Designing a minibinder against Campylobacter cytochrome c553

The target was cytochrome c553 (soluble cytochrome f) from Campylobacter, a member of a family of small, heme-containing electron carriers.

Target sequence: MKIYHIATAVLALNFSLLAADGAAIYKKCAACHGEKADVKYANKVPALTSISKEDRIKALQGYKDGSNNNFGMGKVMQLHAKNLSDEDMATVSEYIDSLK

The starting binder was a helical miniprotein of 83 residues: SRKRRIKRKLRRRLRIIIREVKRKIKEKGGDDKEERKEIVREGILALYQAAVDVLEEDNAEEFMQEAIELADEARKELEELAQ

The site brought together two stretches of the target. One supplied the helical residues Lys28, Ala31 and Cys32, followed by Val39, Tyr41 and Ala42 in a loop. The other supplied Lys75, Val76, Leu79, His80, Lys82 and Asn83, all helical.

All structures and outcomes here were in silico predictions, with binding judged from a model's score for the interface and never measured. Each trial made one or more swaps in the parent, the best design up to that point, and was compared with it. The first parent was the starting binder, which the model could not place on the target with confidence.

1. M64W was far superior to the starting binder by the score. With Met64 in the binder's third helix there had been no reliable docking, whereas Trp64 settled against the target's Leu79, Lys82 and Asn83. Tryptophan's broad, rigid ring can cover both a leucine and the hydrocarbon stem of a lysine, so it probably offered an anchor that the flexible methionine could not. This design became the parent.

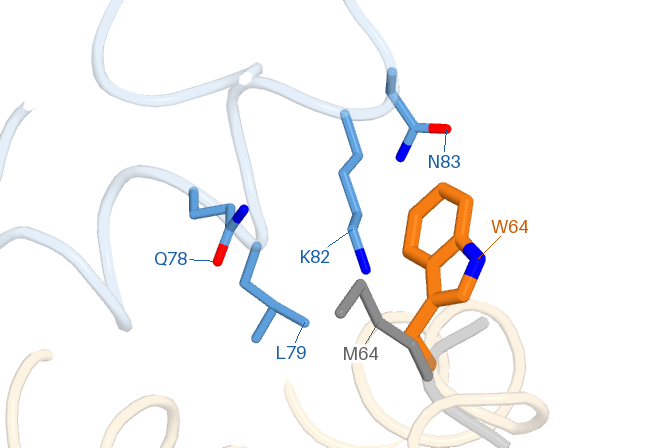
M64W beside the target's Gln78, Leu79, Lys82 and Asn83, with the old side chain in gray, the new one in orange and target residues in blue. Only one of the repeated predictions is pictured each time, with dashes for its possible hydrogen bonds; the text follows the consensus of the predictions, so the two can differ.

2. L45A was expected to be a weaker binder than the parent. Leu45, in the binder's second helix, had rested on the target's Met73 and Val76, while the shorter Ala45 met the target's Tyr41 instead. The binder's Arg41 also lost its contact with that tyrosine. Either loss might have mattered, so the result did not establish a need for leucine itself. The swap was dropped.

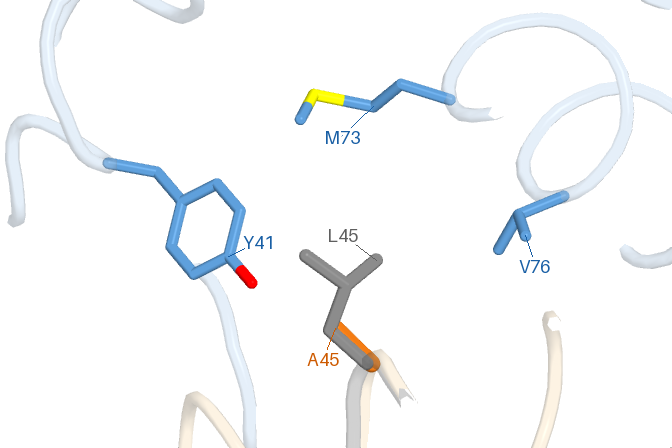
L45A with the target's Tyr41, Met73 and Val76.

3. Y48A came out far inferior by the score. Tyr48, on the binder's second helix, had lain against the target's His80, and with alanine there the model no longer found a dependable pose. An aromatic ring makes a good partner for histidine and fills space that a methyl group leaves empty, which suggested that Tyr48 was another anchor. The parent kept its tyrosine.

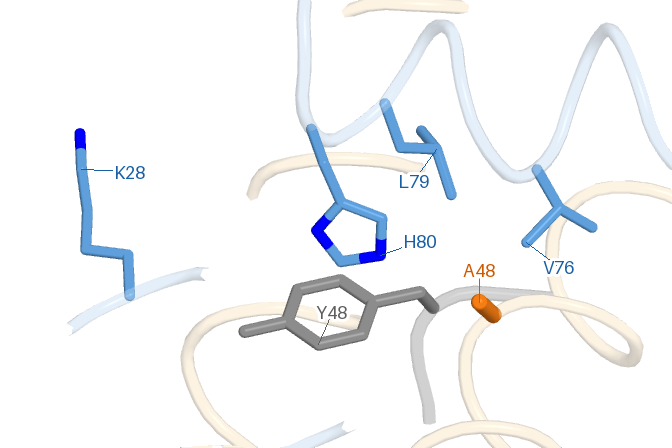
Y48A with the target's Lys28, Val76, Leu79 and His80.

4. L55F/I68V gave a design expected to bind more weakly. In the binder's second helix, Leu55 had only grazed the target's Leu79, and Phe55 made no lasting contact. In the third helix, Ile68 had reached both Leu79 and His80 of the target, but valine, one carbon smaller, reached only Leu79. The binder's Leu45 also came away from the target's Val76. Thinner nonpolar packing was a plausible cause, although the effects of the two swaps could not be separated. Neither was kept.

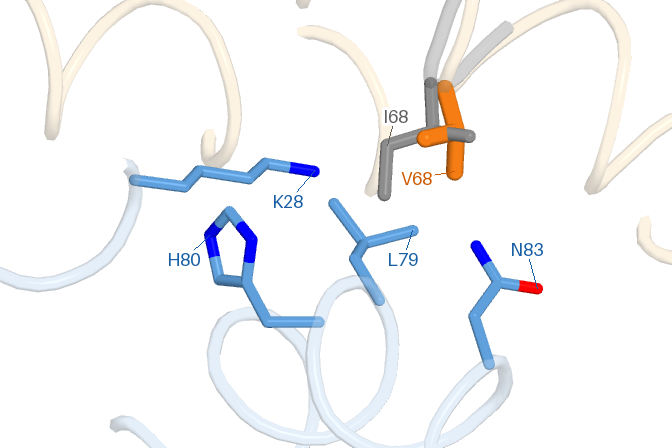
I68V with the target's Lys28, Leu79, His80 and Asn83.

5. With I44V, the design was superior by the score. This position in the binder's second helix sat against the target's Ala31 and Cys32 both before and after the swap. Elsewhere, the binder's Gln65 gained a hydrogen bond to the target's Asn83, while Trp64 slipped off the target's Leu79. Beside such small target residues, valine may have provided enough nonpolar surface while letting the helices seat a little differently. Val44 was carried forward.

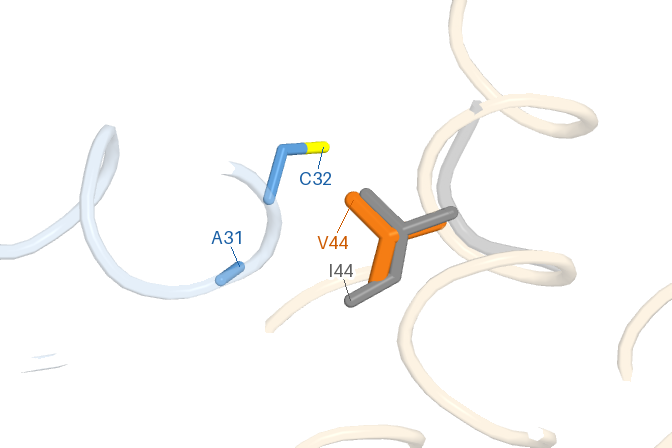
I44V with the target's Ala31 and Cys32.

6. A46S was about level with the parent by the score. Neither alanine nor serine at this position in the binder's second helix held a contact with the target, so the added hydroxyl had no partner there. A hydrogen bond appeared between the binder's Arg41 and the backbone of the target's Cys32, but brought no evident benefit. The parent stayed as it was.

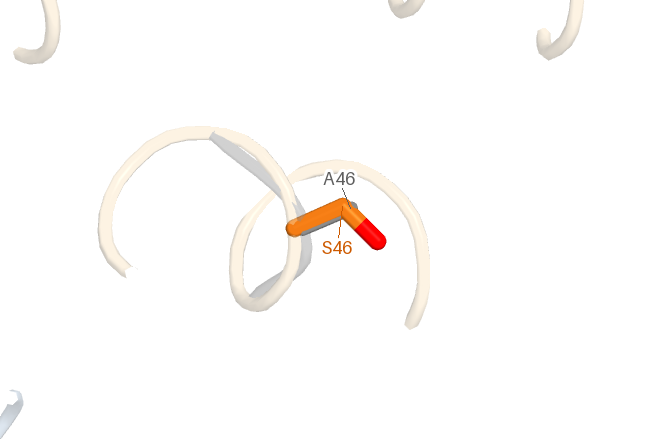
A46S, with no target residue near enough to be drawn.

7. A67L was expected to make a weaker binder. Position 67, in the binder's third helix, had no stable contact with the target in either form, and the binder's Tyr48 even gained packing against the target's Leu79. The contacts therefore did not explain the decline. One possibility was that the larger leucine crowded the binder's own helices. Ala67 was retained.

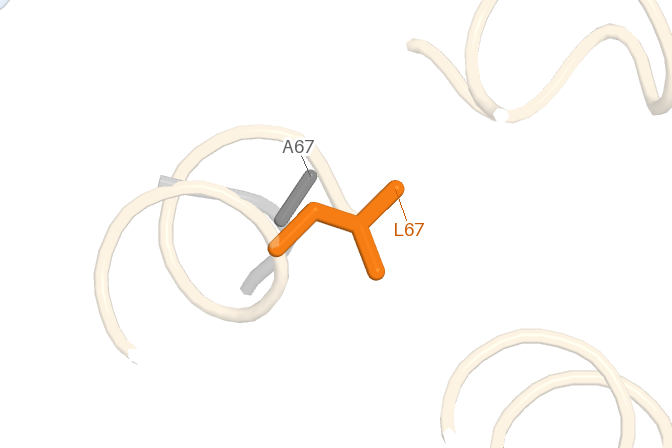
A67L, with no target residue close enough to show.

8. G29A left the score essentially unchanged. The residue lay in a binder loop and did not engage the target as glycine or as alanine. The binder's Trp64 regained the target's Leu79, while its Arg41 lost the target's Tyr41, shifts that may have offset each other or simply mattered little. The swap was not adopted.

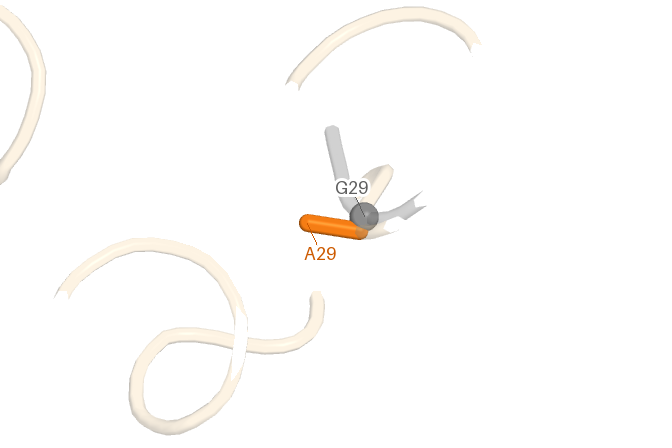
G29A, with no target residue within drawing range.

9. R4E/L45G was expected to be a stronger binder than the parent. Position 4, in the binder's first helix, went from positive to negative without engaging the target. Leu45 had been touching the target's Tyr41, Met73 and Val76, whereas Gly45 only brushed Cys32 and Tyr41. The binder's Arg41 gained a hydrogen bond to the backbone of the target's Cys32.

Removing the side chain might have allowed a closer approach, or the charge reversal might have suited a site bearing several lysines. Yet alanine at position 45 had been unfavorable in an earlier parent, so smaller was not simply better, and the same hydrogen bond had accompanied no gain in trial 6. Both swaps entered the parent, with the credit unresolved.

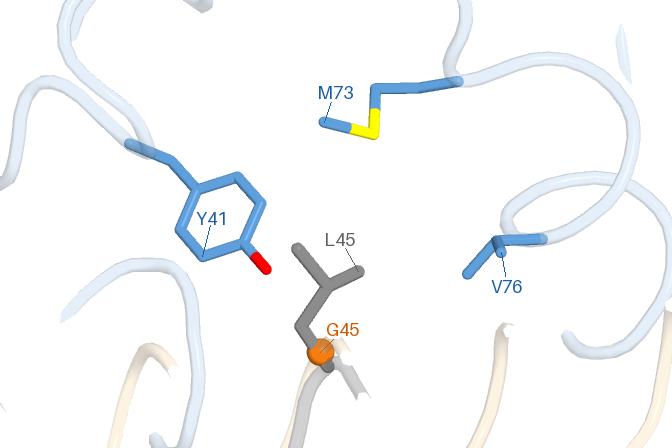
L45G with the target's Tyr41, Met73 and Val76.

10. G29A/K76E was expected to bind about as well as the parent. Neither the binder's loop position 29 nor position 76 in its third helix made a persistent target contact, before or after. The binder's Trp64 again picked up the target's Leu79 with no clear gain, as in trial 8. Both swaps were set aside.

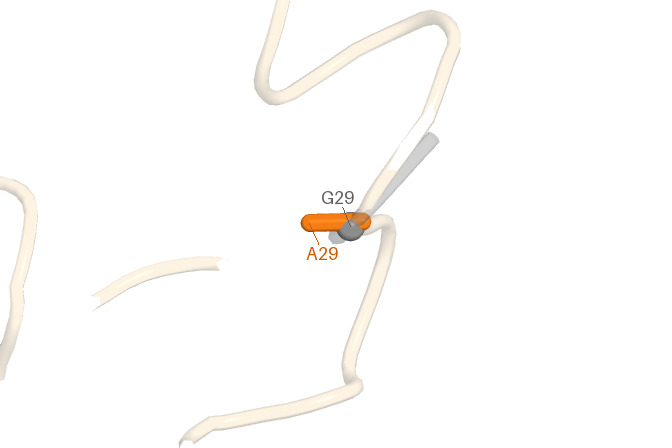
G29A from the G29A/K76E pair, with no target residue near enough to appear.

11. I17V/E42L/L47A/D58E proved superior by the score. Of the four binder positions, only 42, in the second helix, gained a direct hold: Glu42 had made no lasting contact, but Leu42 nestled against the target's Tyr41 and Ala42. Position 17 in the first helix and positions 47 and 58 in the second stayed out of contact. Elsewhere, the binder's Glu61 formed a salt bridge with the target's Lys82, and its Arg41 gave up the hydrogen bond to Cys32.

Leucine suits an aromatic ring and a methyl group better than a carboxylate does, making E42L an appealing explanation, but it was never tested alone. All four swaps were carried forward.

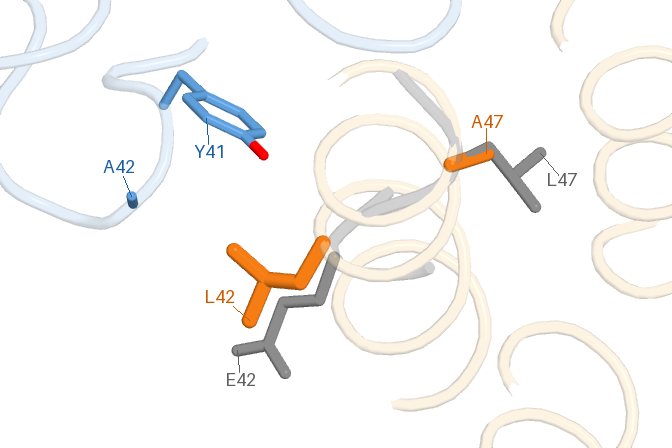
E42L and L47A with the target's Tyr41 and Ala42.

12. R41Y was expected to be a much weaker binder. Arg41, in the binder's second helix, had stretched along the target's Cys32, Val39 and Tyr41. Its replacement touched Ala31 and Val39, abandoning both the cysteine and the target's tyrosine, and the binder's Glu79 lost its contact with the target's Ala31. Arginine's long, flexible chain could probably follow this surface in a way that a stiff ring could not. The parent kept Arg41.

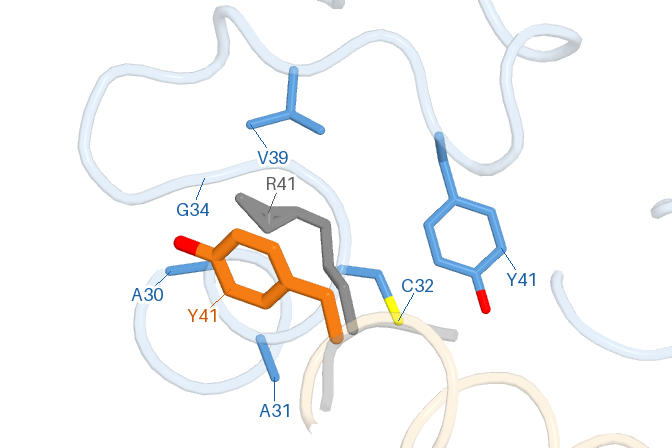
R41Y with the target's Ala31, Cys32, Val39, Tyr41 and neighboring residues.

13. R41W/L55Y/E56D/E61Q was far inferior to the parent by the score. No trustworthy pose remained. In the parent, Arg41 had covered the target's Cys32, Val39 and Tyr41, and Leu55 and Glu56, farther along the same helix, had lightly touched its Leu79 and Lys75, respectively. Glu61, in a binder loop, had paired with the target's Lys82, a salt bridge that neutral glutamine cannot make. Another ring at position 41 was a reasonable suspect after trial 12, but any of the swaps could have contributed. None was kept.

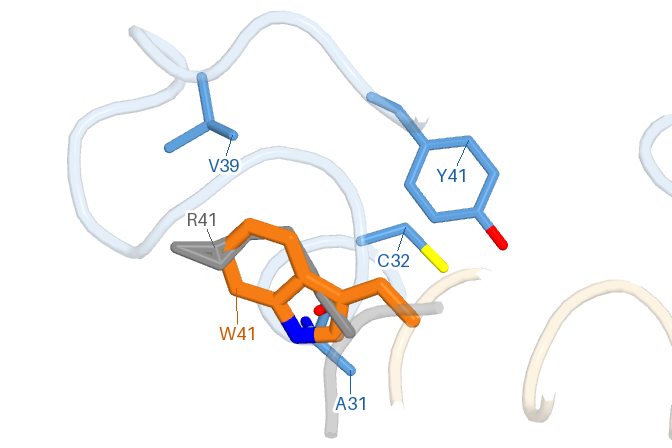
R41W with the target's Ala31, Cys32, Val39 and Tyr41.

14. R41I was inferior by the score, though less severely than R41Y. The binder's Ile41 touched the same target residues as arginine had, Cys32, Val39 and Tyr41, so the contacts alone did not account for the difference. Arginine's reach, flexibility or charged tip may have supplied something that a short, branched hydrocarbon lacked. Arg41 again stayed.

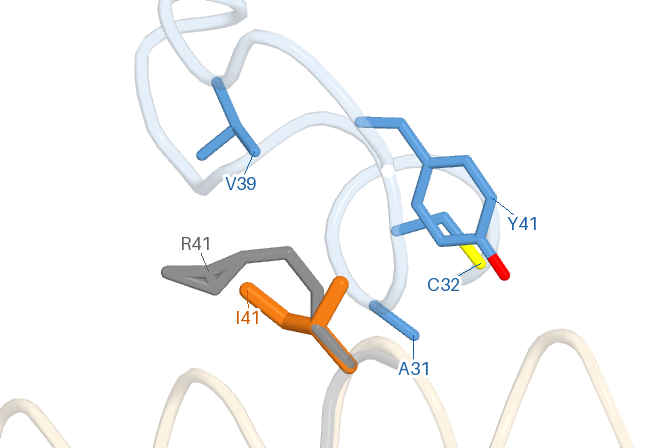
R41I with the target's Ala31, Cys32, Val39 and Tyr41.

15. For G29A/A67L, the expectation was a weaker binder. Neither swapped residue engaged the target, but the binder's Ile68, next to position 67, lost its contact with the target's His80. Since G29A alone had been neutral and A67L alone unfavorable in an earlier parent, the leucine was the likelier cause, perhaps through a disturbance of the third helix. The pair was discarded.

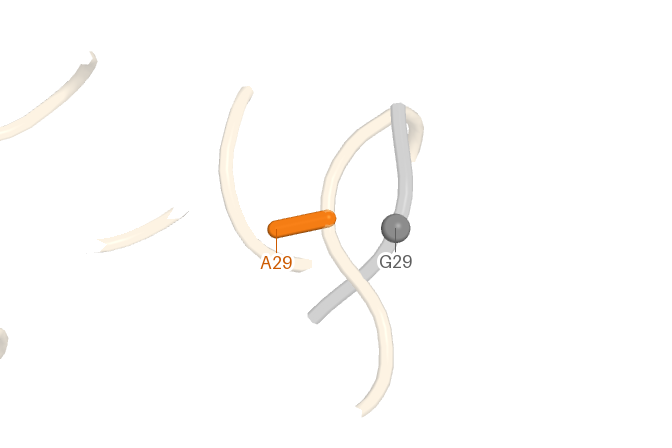
G29A from the G29A/A67L pair, with no target residue close enough to draw.

16. E80K made no appreciable difference to the score. Position 80, near the end of the binder's third helix, held no target contact with either charge, which probably explained its tolerance of the reversal. The parent was unchanged.

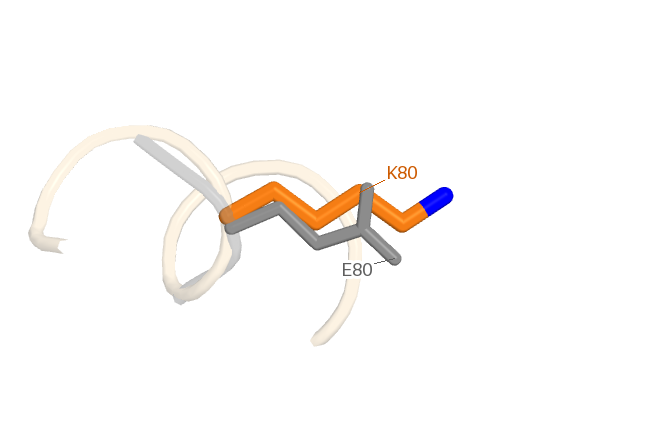
E80K, with no target residue near enough to show.

17. E35K was expected to be neither a stronger nor a weaker binder. This position in the binder's second helix also lacked a regular partner on the target, and neither glutamate nor lysine appeared to offer an advantage. Glu35 remained.

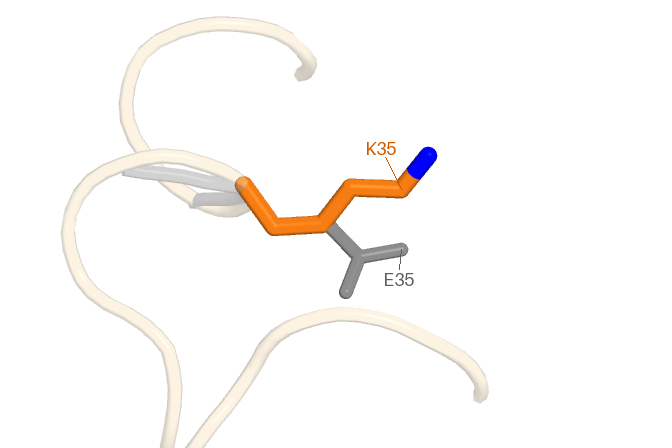
E35K, with no target residue in drawing range.

18. Y48D/E56M/D72E/R75Q yielded a design expected to bind far more weakly. In the binder's second helix, Asp48 kept tyrosine's contacts with the target's Val76 and His80 and added a hydrogen bond to His80, while Met56 lost glutamate's faint touch on Lys75. In the third helix, Glu72 preserved aspartate's salt bridge to the target's Lys28 and also packed against it. Gln75 still met the target's Ala31, but traded arginine's packing on Lys28 for a hydrogen bond to its backbone. The binder's Glu61 switched its salt bridge from the target's Lys82 to Lys75.

The new hydrogen bonds thus did not rescue the design. Replacing a large ring with a small charged group beside a valine was plausibly costly, in keeping with trial 3, though no swap was isolated here. All four were dropped.

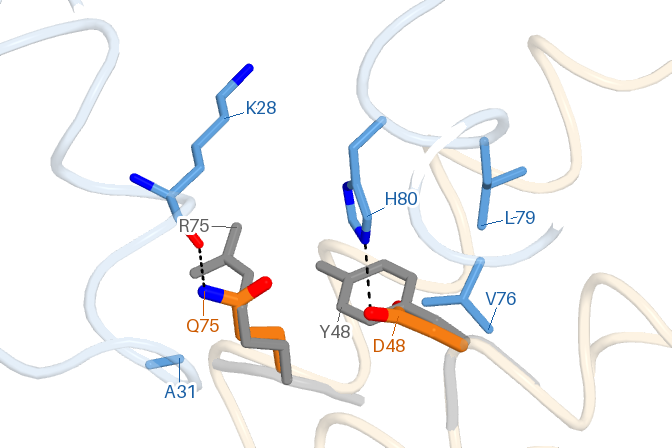
Y48D and R75Q with the target's Lys28, Ala31, Val76, Leu79 and His80.

19. Y48S/V52D/W64Y/E79W ended far inferior by the score. The model could no longer dock the binder with confidence. In the parent's second helix, Tyr48 had covered the target's Val76 and His80, and Val52 its Lys75 and Val76. In the third helix, Trp64 had rested on the target's Lys82 and Asn83, and Glu79 on its Ala31. The swaps shrank both apparent anchors, put a charge into a nonpolar contact and added bulk at the edge, so several causes were possible. The parent stood.

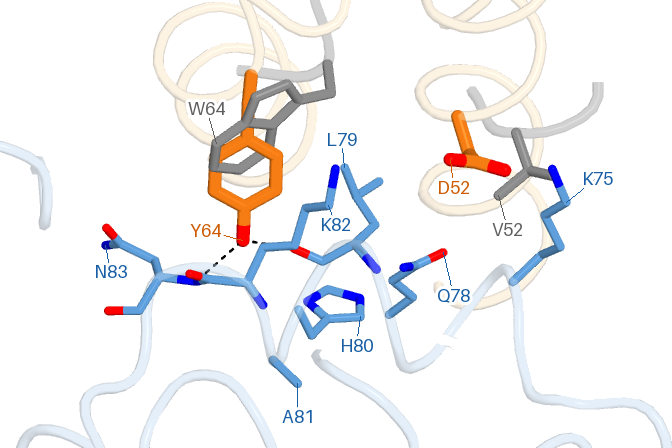
W64Y and V52D with the target's Lys75, Leu79, His80, Lys82, Asn83 and nearby residues.

The best design overall came from trial 11 and carried R4E/I17V/E42L/I44V/L45G/L47A/D58E/M64W. It was far superior to the starting binder by the score, and its predicted interface was confident.

Final sequence: SRKERIKRKLRRRLRIVIREVKRKIKEKGGDDKEERKEIVRLGVGAAYQAAVDVLEEENAEEFWQEAIELADEARKELEELAQ

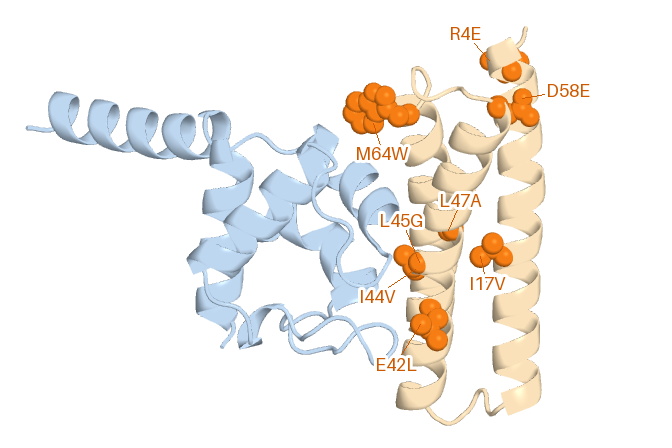
The whole final complex, with the target in pale blue, the binder in pale orange and the side chains that differ from the start as orange spheres.

Against this target, the predictions favored a mostly nonpolar face, built from the binder's second and third helices, with two large aromatic residues: Trp64 against the target's Lys82 and Asn83, and Tyr48 against its Val76 and His80. Single swaps also supported a long, flexible Arg41 along the target's Cys32, Val39 and Tyr41, and a compact Val44 against its Ala31 and Cys32.

Other features belonged to the best design without being tested alone. The binder's Leu42 covered the target's Tyr41 and Ala42, Gln49 and Val52 met its Val76, and Ile68 met its Leu79 and His80. The binder's acidic Glu61 and Asp72 paired with the target's Lys82 and Lys28, while Arg75 and Glu79 lay against its Ala31. Binder position 45 remained ambiguous, since glycine was favorable only alongside another swap.

The predictions disfavored small replacements for the binder's Tyr48, rings or isoleucine in place of Arg41, and leucine at position 67, even though that position lay outside the contact surface. Swaps at binder positions 29, 35, 46, 76 and 80 changed little. Extra hydrogen bonds were no guarantee of improvement, and what the predictions favored most clearly was a side chain of suitable size and shape at each packing position.